Substitutions in a nanobody directed at a nucleotidyltransferase domain protein

The target was a polymerase beta nucleotidyltransferase domain-containing protein from Thermoanaerobacterales, possibly a single domain of it. Its site combined a helical face of aromatic, methionine and lysine side chains with an acidic patch on neighboring strands and loops.

Target sequence: MNAAMIIREKKRNNLIDIGKKYSEIISNVLHPMCAIIIGSVARGDFNDSSDIDVILISDKIPINYKERMKLLYDYVFDAIEPKGYNTEEFKKLYFKNNPISIEAIEKGIVIYDDGIWDKLKKDILSGYVGEIQ

Starting nanobody (VHH, 122 residues): EVQLLESGGGEVQPGGSLRLSCAASGFWISVVRMSWYRQAPGKQREWVSVIIFYDFTRYAESVKGRFTISRDNAKNTLYLQMSSLRAEDTAVYYCTSRLRNSEDAFDGRKYWGQGTLVTVKP

Predicted structure:
Amino acid sequence: MNAAMIIREKKRNNLIDIGKKYSEIISNVLHPMCAIIIGSVARGDFNDSSDIDVILISDKIPINYKERMKLLYDYVFDAIEPKGYNTEEFKKLYFKNNPISIEAIEKGIVIYDDGIWDKLKKDILSGYVGEIQ
Amino acid sequence: EVQLLESGGGEVQPGGSLRLSCAASGFWISVVRMSWYRQAPGKQREWVSVIIFYDFTRYAESVKGRFTISRDNAKNTLYLQMSSLRAEDTAVYYCTSRLRNSEDAFDGRKYWGQGTLVTVKP
Repeated sequence: MNAAMIIREKKRNNLIDIGKKYSEIISNVLHPMCAIIIGSVARGDFNDSSDIDVILISDKIPINYKERMKLLYDYVFDAIEPKGYNTEEFKKLYFKNNPISIEAIEKGIVIYDDGIWDKLKKDILSGYVGEIQ
Repeated sequence: EVQLLESGGGEVQPGGSLRLSCAASGFWISVVRMSWYRQAPGKQREWVSVIIFYDFTRYAESVKGRFTISRDNAKNTLYLQMSSLRAEDTAVYYCTSRLRNSEDAFDGRKYWGQGTLVTVKP
């Protein structure tokens, strides 16, 4: 038995649980929403200094950037680093090959979902066509 | 070259106060997220406080109401004002920032200072 591997997996699960707690709290103001962990926690190459990168997707997220940041950070604790998008913004990120959206879809850990994630992925992967290609 | 240099640590009696400084070079602290962490002997490093755009701040529950994070953009220096210090606040304190190299929001290098020791006598 490799004790180091067991300890590392427990550390990863703890980081995921912190993300889940954040998502459960903020969902009270953002539902319906989904939340996806990306970055080093999702990839498994985290260390003791790593942020917990949480992507929040909800059409309740403010368009105004200052209001958005205030809302997201009002609930931050620990090493949570949140990024918030509405569904159209997230689709546009993917359409433009932005690494955040690609990583969320391909390697993300879904930690909260009010049932919108599957529809969003289906729209994206079935060839969503926005106003500009 | 990116550097973060903490100072202001020392020994203090319970109930005392200290102000920690973190001098930054190689980047402007006004445009990034800056955090304080601490590590007590034999313990894991734990988050203390963060300051972000628009000077929004957050604190760990264990320090809320006793510690204040701030920055002086003209001096490019981050501060942690600590008051009502307790024995459990004894730790090496580190400042940190995550610098991003593109619009890839989560693909950035995290930089740390070397730490400054705070000892609160029992």

Residues were numbered sequentially along each chain, without an antibody scheme. All structures were predicted, and binding outcomes were computed from their interfaces rather than measured. Each variant was built on and compared with the current lead, initially the starting nanobody.

F53D, in CDR2, made the binder superior to the starting design in predicted binding. Binder F53 had only grazed target Y65, whereas the aspartate hydrogen-bonded to it. Binder Y54 also gained packing against target Y65, and binder R98 against target E81, although binder R100 lost its salt bridge to E81. Removing a bulky, poorly engaged ring may have let the loop settle against the helix. F53D was carried forward.

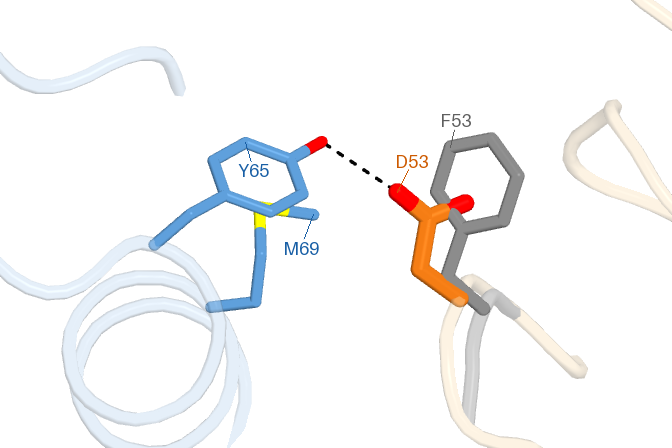
F53D beside target Y65 and M69, with the old side chain in gray, the new one in orange and target residues in blue. Only one of the repeated predictions is pictured each time, with dashes for its possible hydrogen bonds; the text follows the consensus of the predictions, so the two can differ.

W28T, compared with the current lead, was predicted to roughly preserve affinity. Neither side chain at this CDR1 position kept a steady contact with the target, which probably explained the tolerance. Contacts shifted elsewhere, with binder R33 gaining packing against target Y73 but losing its hydrogen bond to the backbone of target I80. The lead retained W28.

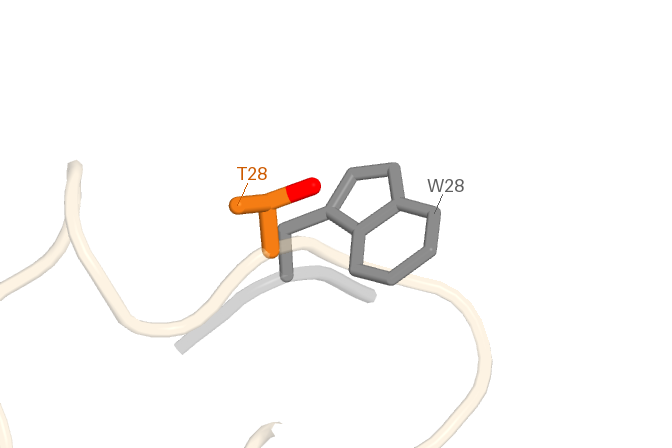
W28T, with no target residue near enough to be drawn.

With Y54W, modelled binding was severely compromised. Binder Y54, in CDR2, had rested against target Y65 and K66, and the tryptophan variant could not be placed reliably on the target. The helical surface may have accommodated a tyrosine ring but not the larger indole, and Y54 was kept.

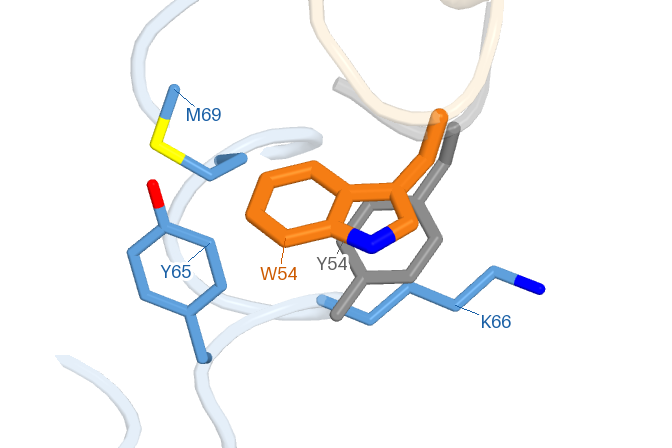
Y54W laid onto the earlier design's pose, near target Y65, K66 and M69.

For A105D, in CDR3, the computed binding verdict was favorable. The alanine had touched target I100, while the aspartate had no steady partner. Elsewhere, binder R100 regained its salt bridge to target E81, and binder R98 lost its packing there. The new side chain's own contacts did not explain the gain, which may have come indirectly through the loop's conformation. The current lead became F53D/A105D.

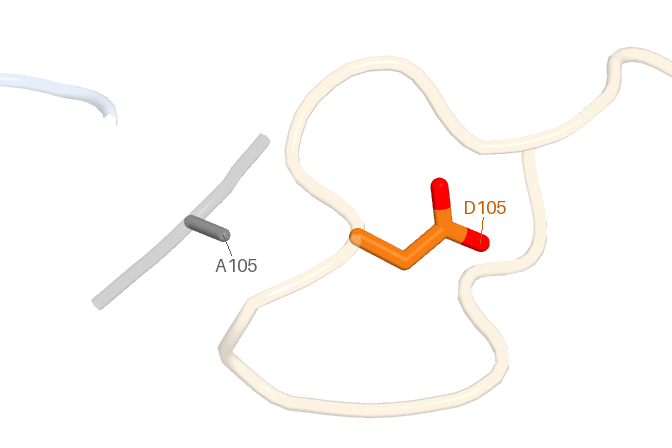
A105D, with the old binder laid onto the new pose and no target residue near enough to be drawn.

After R100K, the complex was expected to form less readily. At this CDR3 position, both arginine and lysine formed a salt bridge with target E81 and lay near the like charge of target K83, so the contacts did not account for the difference. Arginine's broad guanidinium group may have met the carboxylate with better geometry. The substitution was dropped.

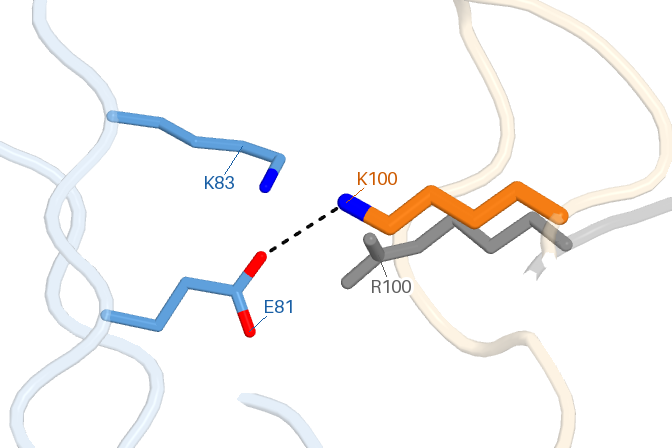
R100K beside target E81 and K83.

The model suggested that R58I left affinity far lower than before. Binder R58, in CDR2, had lain against target Y73 and D74 and hydrogen-bonded to the backbone of target Y73, D74 and V76. The isoleucine variant yielded no dependable binding arrangement, plausibly because a short, branched hydrocarbon could neither reach those carbonyls nor donate hydrogen bonds to them. R58 stayed.

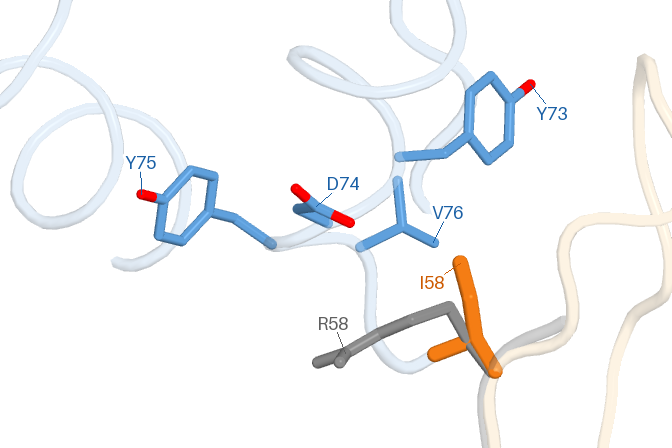
R58I laid onto the earlier design's pose, near target Y73, D74, Y75 and V76.

R58Y made the binder inferior to the current lead in predicted binding. Tyrosine maintained the packing against target Y73 and D74 and hydrogen-bonded to D74, but did not reproduce the arginine's backbone network. Packing was also lost between binder R33 and target E81, and between binder F56 and target M69. Partly replacing the arginine's contacts may explain why tyrosine cost less than isoleucine. It was not adopted.

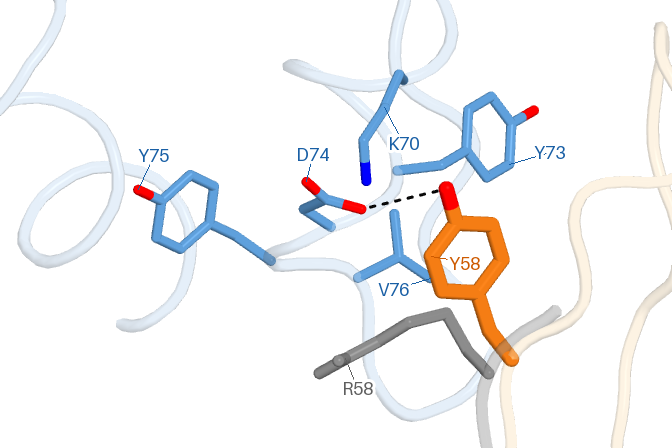
R58Y among target K70, Y73, D74, Y75 and V76.

R100Y was predicted to reduce affinity relative to the current lead. The binder's tyrosine offered target E81 a neutral hydrogen bond in place of a salt bridge, and removing the positive charge near target K83 evidently did not compensate. Together with the lysine result, this suggested that the position benefited from both the charge and the shape of arginine, which was retained.

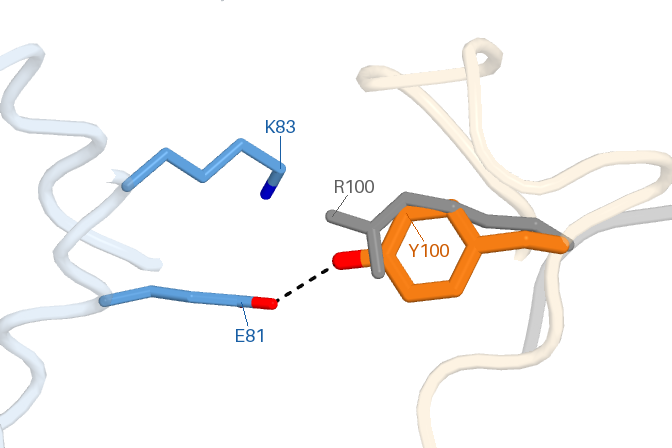
R100Y beside target E81 and K83.

When binder D53 was exchanged for leucine (D53L), modelled binding was essentially untouched. Leucine gave up the hydrogen bond to target Y65 and only brushed that residue, while binder I52 gained packing against target M69. The hydrogen bond therefore appeared dispensable, or at least easily offset. The lead kept its aspartate.

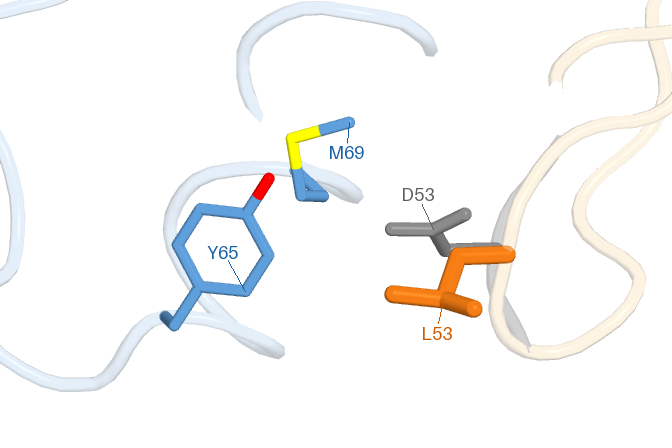
Binder D53L beside target Y65 and M69.

The computed verdict on R33Y, in CDR1, was strongly unfavorable. Arginine had hydrogen-bonded to target Y73 and the backbone of target I80 while lying against target E81. Tyrosine still hydrogen-bonded to Y73 and packed against it and target M69, but the contacts with the strand disappeared and the binder sat differently. A long, positive side chain seemed necessary to span the helix and the acidic strand, and R33 remained.

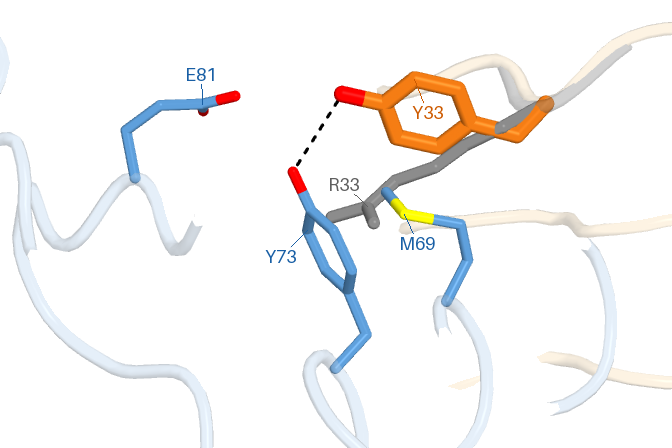
R33Y near target M69, Y73 and E81, with the old binder laid onto the new pose.

With F56S, the complex was expected to form much less readily. The CDR2 phenylalanine had covered target K66, M69 and K70, where methionine and the hydrocarbon stems of the lysines could offer a ring a nonpolar bed. No reliable pose emerged with serine, which was probably too small and polar for that surface. The variant was set aside.

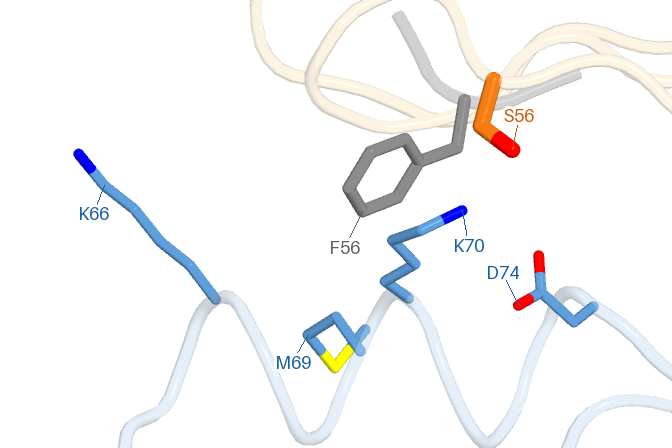
F56S near target K66, M69, K70 and D74.

According to the model, Y54E left affinity much lower than before. Glutamate made no lasting contact where binder Y54 had packed against target Y65 and K66, and the binder adopted another pose. The nearby lysine was thus not enough to recruit an acid. Taken with Y54W, this pointed to a need for a ring of suitable size, and the lead was unchanged.

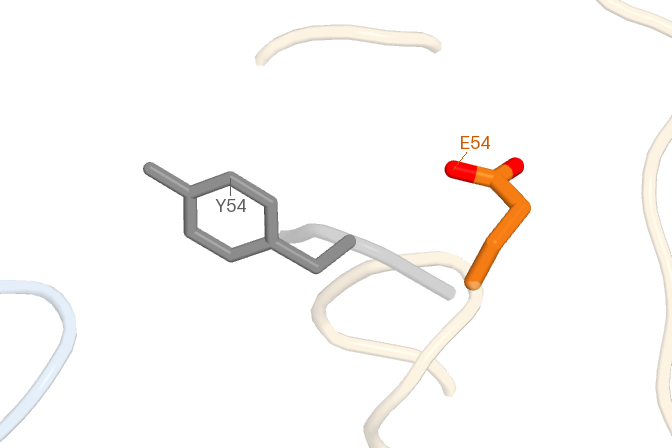
Y54E, with the old binder laid onto the new pose and no target residue near enough to be drawn.

D53N left the binder on par with the current lead in predicted binding. Asparagine made only marginal contact with target Y65, without the aspartate's hydrogen bond. Because aspartate, leucine and asparagine performed alike, the earlier gain at binder position 53 probably owed more to removing phenylalanine than to adding a charge or hydrogen bond. Aspartate was again retained.

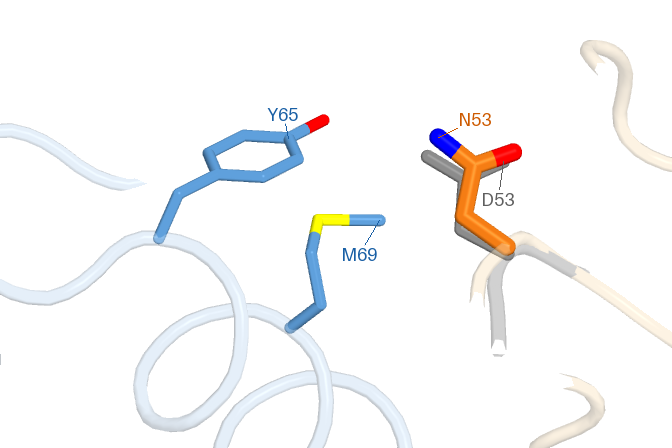
Binder D53N beside target Y65 and M69.

F106V, in CDR3, was predicted to enhance affinity over the current lead. Phenylalanine had contacted target I38, D53, K83 and I100, whereas valine nestled against the helical target residues P99, I100 and E103. Binder R100 also gained a salt bridge to target D53. The smaller side chain may have fitted the helix while freeing that aspartate for a charged partner. F106V was carried forward.

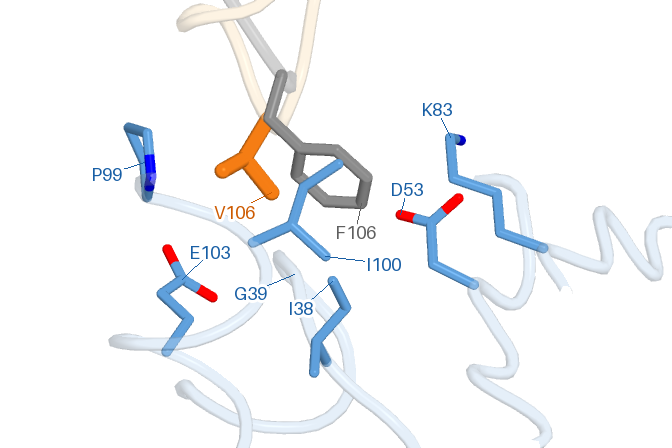
F106V among target I38, D53, K83, P99, I100 and E103.

With R98K, also in CDR3, modelled binding was badly compromised. Like arginine, lysine packed against target D51 and formed salt bridges with target D51, D53 and E81. Binder K110 lost packing against target S49, while binder V106 gained contact with target I38 and binder D107 hydrogen-bonded to the backbone of target S40. These changes did not explain so large a loss, although a guanidinium group may have bridged the clustered carboxylates better than a compact amine. R98 was kept.

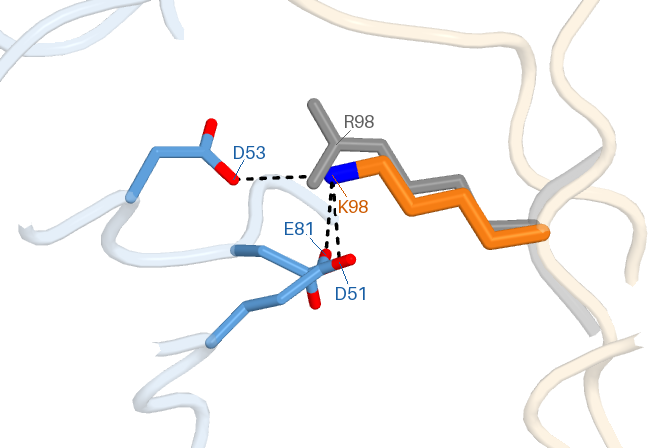
R98K among target D51, D53 and E81.

The best design overall was F53D/A105D/F106V, which had a confidently modelled interface and ranked far above the starting nanobody in predicted binding.

Final sequence: EVQLLESGGGEVQPGGSLRLSCAASGFWISVVRMSWYRQAPGKQREWVSVIIDYDFTRYAESVKGRFTISRDNAKNTLYLQMSSLRAEDTAVYYCTSRLRNSEDDVDGRKYWGQGTLVTVKP

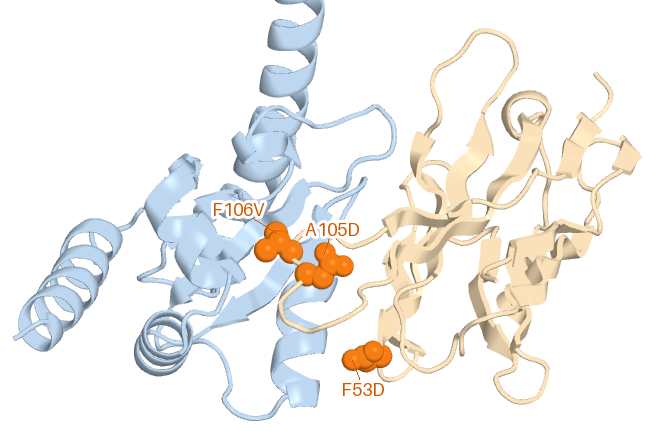
The final complex, with the target in pale blue, the binder in pale orange and the side chains of F53D/A105D/F106V as orange spheres.

Against this target, the predictions favored arginines at binder positions 33, 98 and 100, facing the acidic patch of target D51, D53 and E81, and at position 58, facing the backbone of target Y73, D74 and V76. On the helix spanning target Y65 to K70, they favored the aromatic rings of binder Y54 and F56. Binder W47, K110 and W112 also contacted the target but were not varied. A compact hydrophobic valine suited binder position 106, aspartate was preferred to alanine at 105, position 53 accepted aspartate, asparagine or leucine, and position 28 tolerated threonine as well as tryptophan. The predictions argued against phenylalanine at binder positions 53 and 106, a larger ring or an acid at 54, a small polar residue at 56, and every tested replacement of those arginines, even lysine at 98 or 100, where the charge was conserved.